# Binder mutations against a stress-response A/B barrel domain-containing protein

Target, a stress-response A/B barrel domain-containing protein from Microbacterium: MAIRHIVLFQLAASDPETRAAHAAEAKERLEALVGVVPGLLELTVSRNAAYEGENHDIVLDALFPDLAALEAYQVHPAHVEAARFVGSVRSGRAAIDLEV

Starting minibinder: QKREKLSKEELEEIIEKEFEKLKKKGLKPEELAKAFWEFLVNVYREYKDFMIYDDLMEVIERAIDLEREYDEENFQ

Modelled complex:
């Protein structure tokens, strides 16, 4: 079964300009993984459009052919480098994985 | 049966022990990296339900750093 991997991040910076720059860098690093990580079919990162302070700041939406591909992605060195950056700028993470 | 939670340090020791075993097999650098990555996939799969995500990912990050440092010291 294909897996849709959805992750919401809260960003740590209180300054809106810094937070926007961190969101843009997270988007760039994460979306670059498509074509690099085997089995990663799609990945988009999008900004929250409303209710700042209440809503999470960005969403990652990725598609995998199965759970095994998602698991391999989690530990792939390229993903780990992107995750290192995101971890350095986020204050919260919530995830859901959906069969599609 | 109640399972004991594994600390980050305990998991790191397990990973380091496996890396030491792999280093002794005389593998080419790319073969060593591939074998270790496959082991880390199994670590993620086994422990994702028994460790919070951030802790597990921190351990994985350190493991990748460990392999990278070894490669730089021995094959550069």
């Amino acid at each position: 079964m294909a897996i849709r991997h959805i992750v919401l991040f809260q960003l740590a910076a209180s300054d809106p300009e810094t937070r926007a720059a961190h969101a843009a860098e997270a988007k760039e690093r994460l979306e670059a993984l498509v074509g690099v990580v085997p089995g990663l079919l799609e990945l988009t990162v999008s900004r929250n459009a409303a209710y700042e302070g209440e809503n999470h700041d960005i969403v990652l939406d990725a598609l995998f052919p199965d759970l095994a591909a998602l698991e391999a992605y989690q530990v792939h060195p390229a993903h780990v480098e992107a995750a290192r950056f995101v971890g350095s700028v986020r204050s919260g993470r919530a995830a859901i994985d959906l069969e599609v | 049966q109640k399972r004991e939670k594994l600390s980050k340090e305990e998991l790191e020791e397990i990973i380091e022990k496996e890396f030491e075993k792999l280093k002794k097999k005389g593998l080419k650098p790319e073969e060593l990296a591939k074998a270790f990555w496959e082991f880390l996939v199994n670590v993620y799969r086994e422990y994702k339900d028994f460790m919070i995500y951030d802790d597990l990912m921190e351990v994985i990050e350190r493991a990748i750093d460990l392999e990278r440092e070894y490669d730089e010291e021995n094959f550069q």

All structures and outcomes here are computed rather than measured, so experiments might disagree.

## Helices 2 and 3 along the target surface

Binder Ile64, in helix 3, rests on target Pro77 and Val80. What is Ile64→Tyr likely to do to binding?

Prediction: Likely enhance it. Tyrosine keeps both contacts and hydrogen-bonds to the backbone of target Val75, plausibly anchoring the ring on this nonpolar patch. Binder Trp37 also gains contacts. This mutant becomes the incumbent, the design on which further mutations are made.

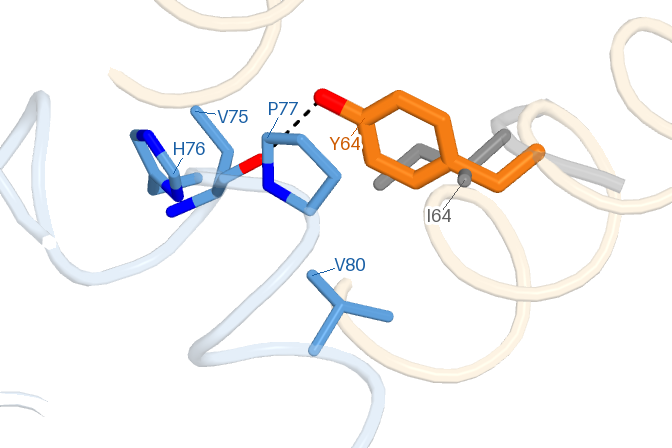
Ile64→Tyr, with the old side chain gray, the new one orange, and target Val75, His76, Pro77 and Val80 blue. Only one of the repeated predictions is pictured each time, with dashes for its possible hydrogen bonds; only those that persist from model to model count as bonds in the text.

Binder Lys48 (helix 2) grazes target Glu71, and binder Asp54 (helix 3) forms a salt bridge with target Arg90. If the incumbent acquires Lys48→Phe/Asp54→Ala, which way does binding move?

Prediction: Sharply downward, most likely. Neither replacement keeps a steady contact. The lost salt bridge is a plausible cause, though neither mutation is tested alone.

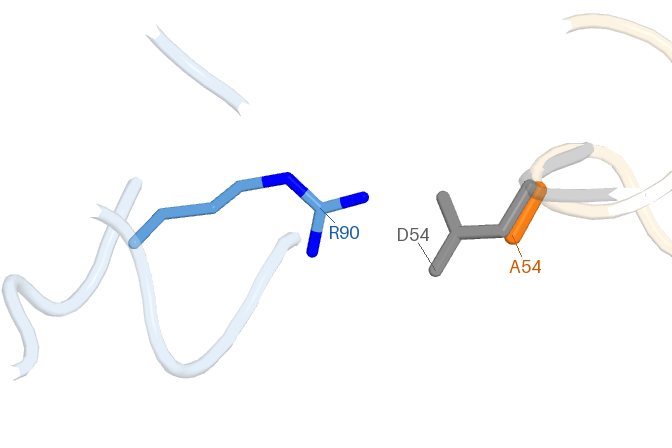
Asp54→Ala beside target Arg90.

Binder Ile60, in helix 3, lies against target Val75. Does the Ile60→Asn mutant bind less or more avidly than the incumbent?

Prediction: Far less avidly. Asparagine touches target Val75 and Val80 and hydrogen-bonds to the backbone of target Gln74, but binder Tyr53 and Tyr64 lose their hydrogen bonds to the target. An amide probably suits these valines poorly.

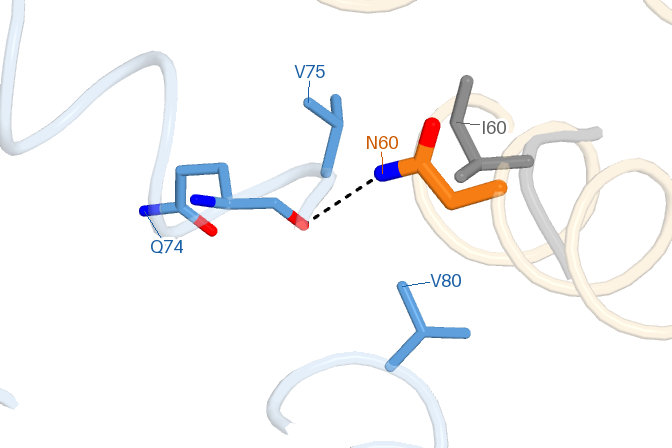
Ile60→Asn with target Gln74, Val75 and Val80.

Binder Glu61, in helix 3, touches target Val80 and Arg84, forming a salt bridge with the latter. Is binding better after Glu61→Ala, or not?

Prediction: Not better; about the same, so the incumbent stays. Alanine's backbone hydrogen-bonds to target Arg84. The salt bridge seems dispensable, perhaps because binder Asp65 also pairs with that arginine.

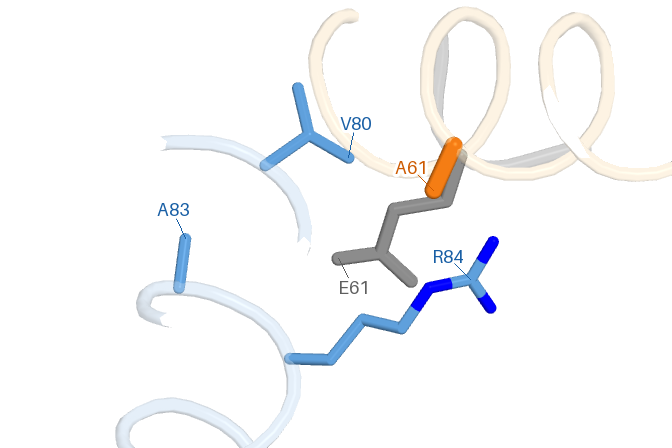
Glu61→Ala with target Val80, Ala83 and Arg84.

Binder Glu12 (helix 1) has no steady target contact, while binder Tyr44 (helix 2) lies across target Glu71, Gln74 and Val75. How does Glu12→Gln/Tyr44→Trp alter the interaction?

Prediction: The interaction is enhanced, and both mutations join the incumbent. Tryptophan meets the same three residues, binder Gln12 meets none, and binder Tyr53 loses its hydrogen bond to target Gln74. The contacts do not explain the gain, and neither mutation can be credited alone.

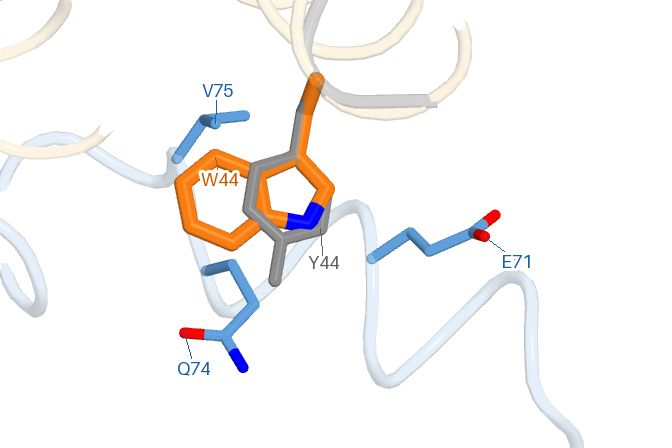
Tyr44→Trp against target Glu71, Gln74 and Val75.

Binder Arg45 (helix 2) forms a salt bridge with target Glu71, and binder Tyr53 (helix 3) leans on target Arg93. What is Arg45→Tyr/Tyr53→Leu likely to do to binding?

Prediction: Likely diminish it greatly. The new tyrosine only brushes target Glu71, and leucine makes no lasting contact. Losing the charge pair, the ring against arginine, or both could be responsible.

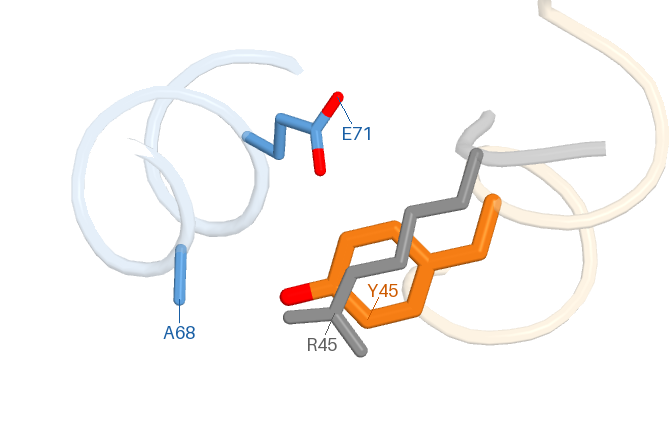
Arg45→Tyr near target Ala68 and Glu71.

## The Val75 patch and its surroundings

Binder Lys34, in helix 2, has no steady partner on the target. If the incumbent acquires Lys34→Glu, which way does binding move?

Prediction: Probably nowhere, and the mutation is not kept. Glutamate finds no partner either, which likely explains why reversing the charge matters so little.

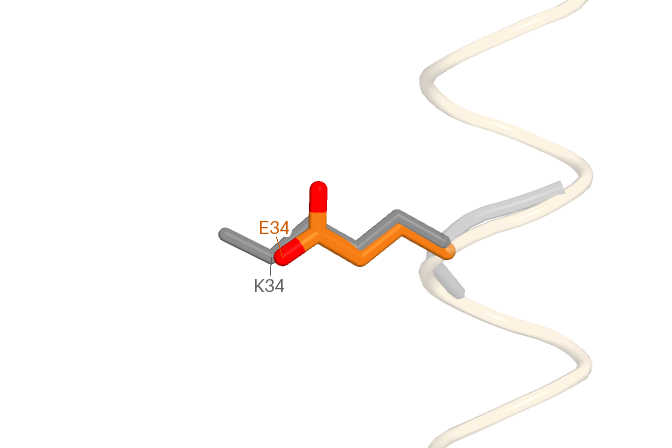
Lys34→Glu, with no target residue close enough to draw.

Binder Ile60 still sits against target Val75. Does the Ile60→Trp mutant bind less or more avidly than the incumbent?

Prediction: Much less avidly. Tryptophan reaches target Val75 and Val80, but binder Leu40 loses its contact with the former. The bulky ring may crowd the interface.

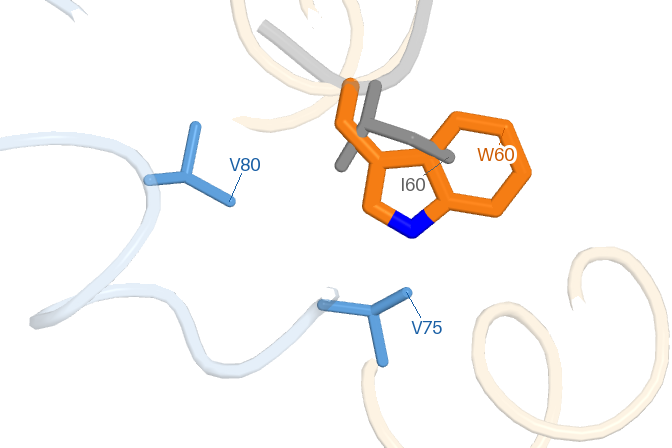
Ile60→Trp with target Val75 and Val80.

Binder Ile52, in the loop before helix 3, makes no regular target contact. Is binding better after Ile52→Pro, or not?

Prediction: Not better; essentially unchanged, so the incumbent stands. Proline also stays clear of the target, and the loop apparently tolerates its rigidity.

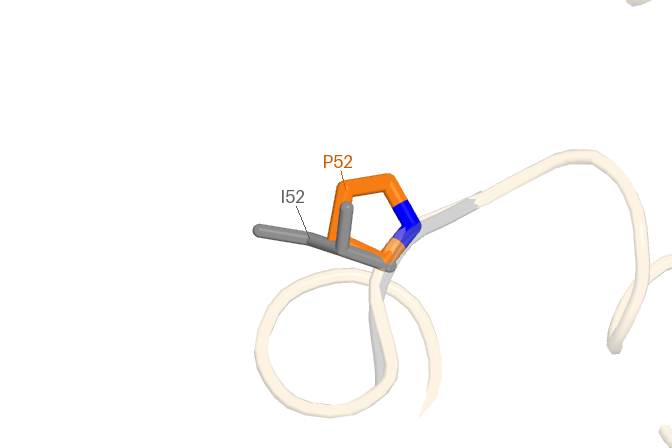
Ile52→Pro, with no target residue near enough to show.

Binder Trp44 covers target Glu71, Gln74 and Val75. How does Trp44→Lys alter the interaction?

Prediction: The interaction is greatly diminished. Lysine hydrogen-bonds to target Gln74 and still touches target Val75, but loses target Glu71 despite their opposite charges. A thin, flexible chain probably cannot replace an aromatic face.

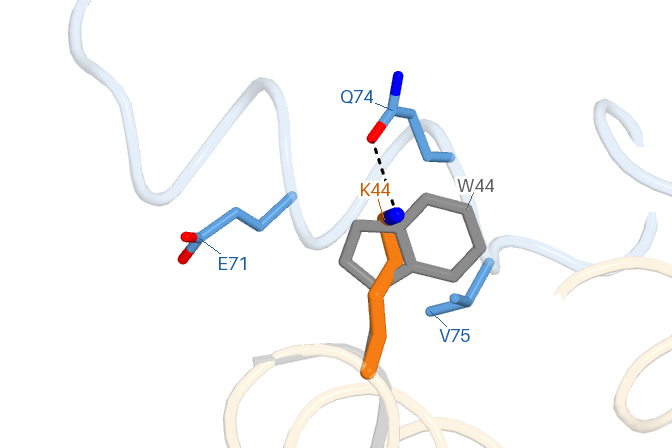
Trp44→Lys beside target Glu71, Gln74 and Val75.

Binder Arg45 pairs with target Glu71, and binder Tyr53 rests on target Arg93. What is Arg45→Lys/Tyr53→Leu likely to do to binding?

Prediction: Likely diminish it severely. Lysine keeps the positive charge yet hardly reaches target Glu71, and leucine again lacks a partner. Both mutants with Tyr53→Leu fare badly, casting suspicion on it, but both also lose the salt bridge.

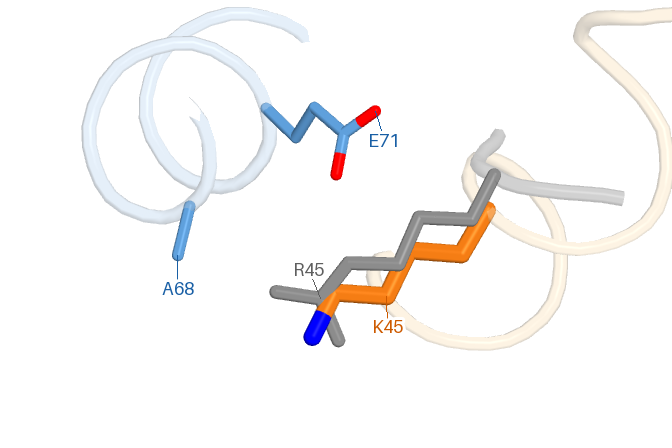
Arg45→Lys near target Ala68 and Glu71.

## Around Ala72, Val80 and Arg84 of the target

Binder Ile60 contacts target Val75, and binder Glu61 contacts target Val80 and Arg84. If the incumbent acquires Ile60→Thr/Glu61→Ile, which way does binding move?

Prediction: It probably stays flat, and neither mutation is kept. Threonine shifts to target Val80, while the new isoleucine keeps glutamate's partners. Threonine's compact, branched shape may make it tolerable, although the two mutations could offset each other.

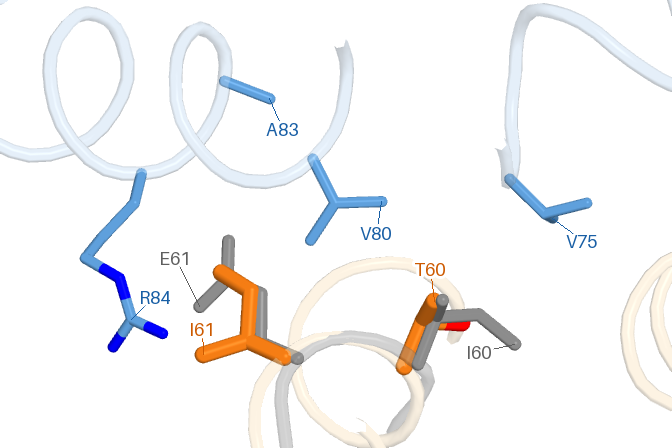
Ile60→Thr/Glu61→Ile with target Val75, Val80, Ala83 and Arg84.

Binder Trp37 (helix 2) touches target Pro38, Ala72, Val75, His76 and Pro77, hydrogen-bonding to the alanine's backbone. Binder Glu61 lies against target Val80 and Arg84. Does the Trp37→Tyr/Glu61→Met mutant bind less or more avidly than the incumbent?

Prediction: More avidly, and it becomes the incumbent. Tyrosine keeps the hydrogen bond and every partner except target Pro38. Methionine spans target Val80, Ala83 and Arg84, with a backbone hydrogen bond to the arginine. Its long nonpolar chain may fill this surface better, but either mutation could supply the gain.

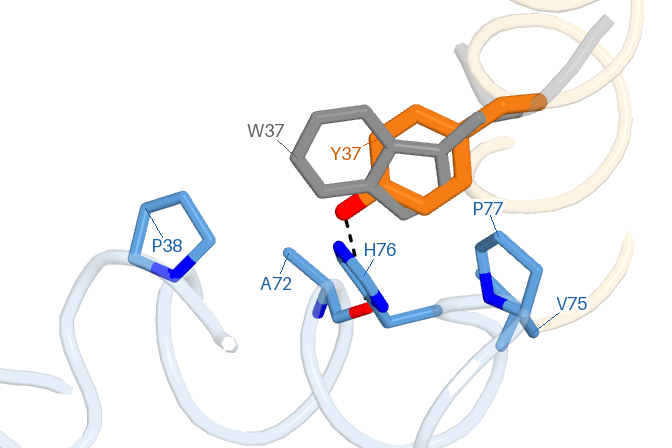
Trp37→Tyr with target Pro38, Ala72, Val75, His76 and Pro77.

## The charged edges and the patch between them

In helix 3, binder Asp54 and Asp65 form salt bridges with target Arg90 and Arg84, respectively. Is binding better after Asp54→Leu/Asp65→Glu, or not?

Prediction: No, it is worse. Glutamate preserves its bridge, whereas leucine merely rests on target Arg90, and new contacts with target Gln74 elsewhere do not compensate. Both mutants lacking binder Asp54 decline, suggesting that its charge matters.

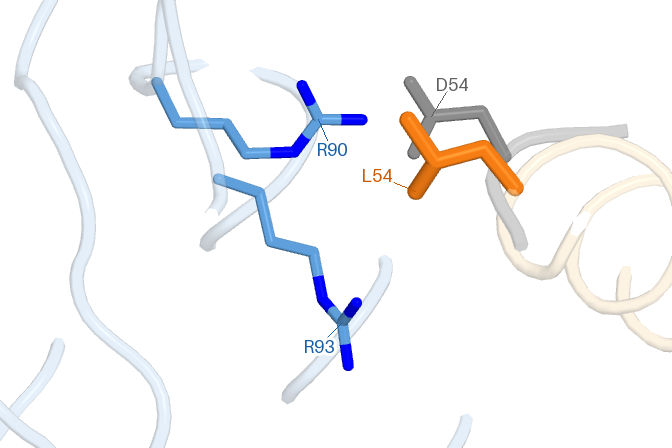
Asp54→Leu beside target Arg90 and Arg93.

Binder Lys28, in a loop, has no steady target contact, while binder Trp44 lies on target Glu71, Gln74 and Val75. How does Lys28→Ser/Trp44→Tyr alter the interaction?

Prediction: It leaves the interaction about the same, and the incumbent stays. Serine finds no partner, tyrosine keeps all three, and binder Arg45 and Tyr53 gain hydrogen bonds to the target. Either ring seems to serve at binder position 44, which cautions against crediting tryptophan for the earlier gain.

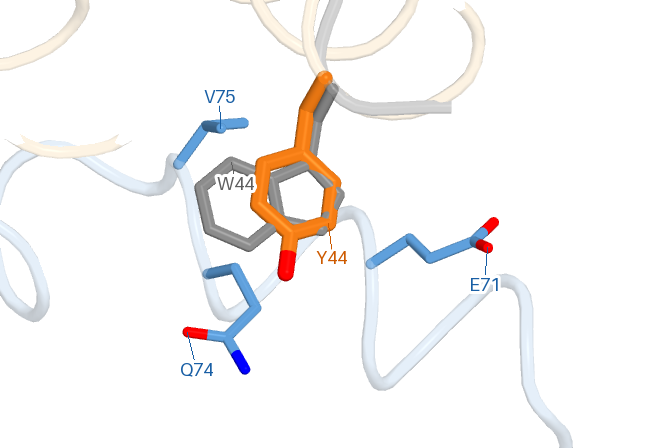
Trp44→Tyr against target Glu71, Gln74 and Val75.

Binder Arg45 still bridges to target Glu71, and binder Tyr53 touches target Arg93. What is Arg45→Ser/Tyr53→His likely to do to binding?

Prediction: Likely nothing, so neither mutation is kept. Serine hydrogen-bonds to target Glu71, and histidine both rests on and hydrogen-bonds to target Arg93. The salt bridge appears replaceable when both target residues stay engaged.

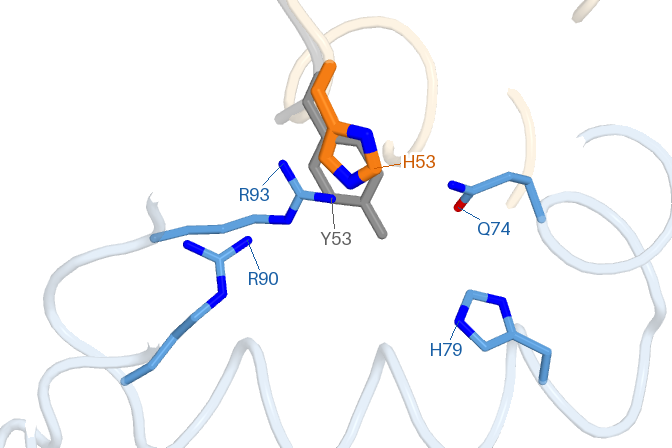
Tyr53→His with target Gln74, His79, Arg90 and Arg93.

Binder Val41, in helix 2, nestles against target Ala72 and Val75. If the incumbent acquires Val41→Ile, which way does binding move?

Prediction: Probably nowhere, and valine stays. Isoleucine touches the same pair, so its extra carbon seems to fit without adding anything useful.

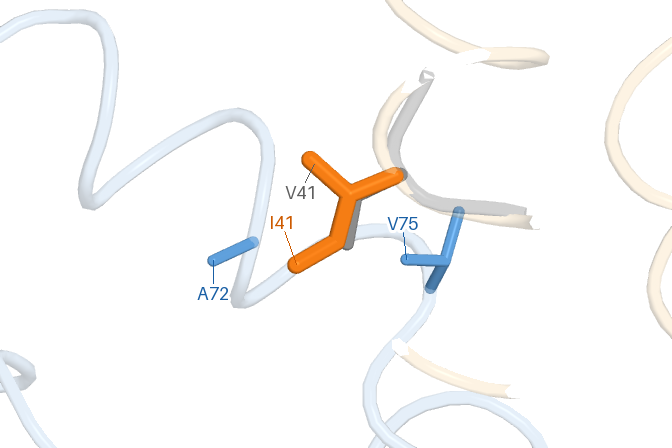
Val41→Ile against target Ala72 and Val75.

Binder Arg45 pairs with target Glu71, and binder Ile60 meets target Val75. Does the Arg45→Tyr/Ile60→Tyr mutant bind less or more avidly than the incumbent?

Prediction: Less avidly. Binder Tyr45 only skims target Glu71. Binder Tyr60 reaches target Val75 and Val80, while its neighbor Met61 loses target Ala83. The broken salt bridge, crowding by the ring, or both may outweigh contacts gained elsewhere.

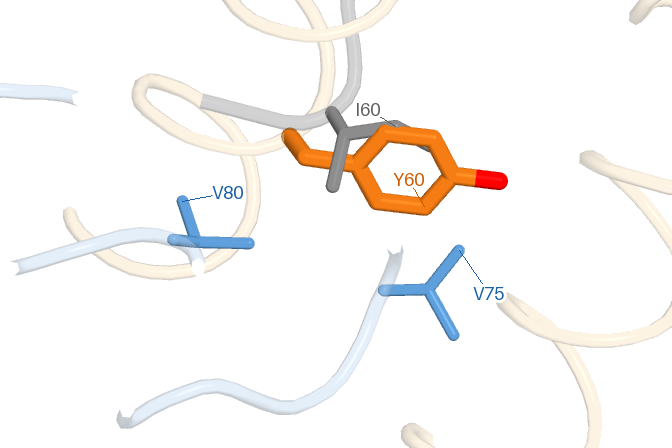
Ile60→Tyr with target Val75 and Val80.

## The whole interface

The best design carries Glu12→Gln/Trp37→Tyr/Tyr44→Trp/Glu61→Met/Ile64→Tyr. It is predicted to bind far better than the start, with a confidently modelled interface.

Final sequence: QKREKLSKEELQEIIEKEFEKLKKKGLKPEELAKAFYEFLVNVWREYKDFMIYDDLMEVIMRAYDLEREYDEENFQ

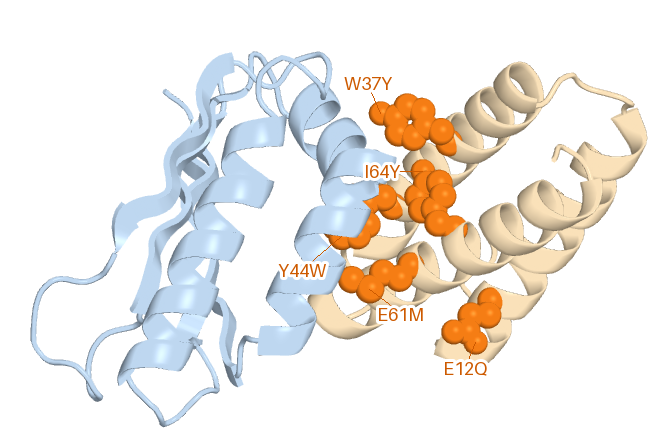
The final complex, with the target pale blue, the binder pale orange, and side chains that differ from the start as orange spheres.

The predictions favor a binder that surrounds target Val75 and the nearby Ala72, Pro77 and Val80 with aromatic and nonpolar side chains. On the binder, that means rings that can hydrogen-bond to the target backbone at 37 and 64, tryptophan or tyrosine at 44, valine or isoleucine at 41, and a compact branched residue such as isoleucine at 60. Position 61 needs no charge and accommodates methionine.

Around this patch, they favor polar partners: binder Asp54 for target Arg90, binder tyrosine or histidine at 53 for target Arg93, and a salt bridge or hydrogen bond from binder position 45 to target Glu71. These preferences rest on paired mutations. The final model also joins binder Lys48, Asp65 and Arg68 to target Glu71, Arg84 and Glu81, respectively, though none of these bridges is tested alone.

The predictions disfavor asparagine or bulky rings at binder position 60, lysine at 44, nonpolar replacements for Asp54, and giving up the contacts at 45 and 53 together.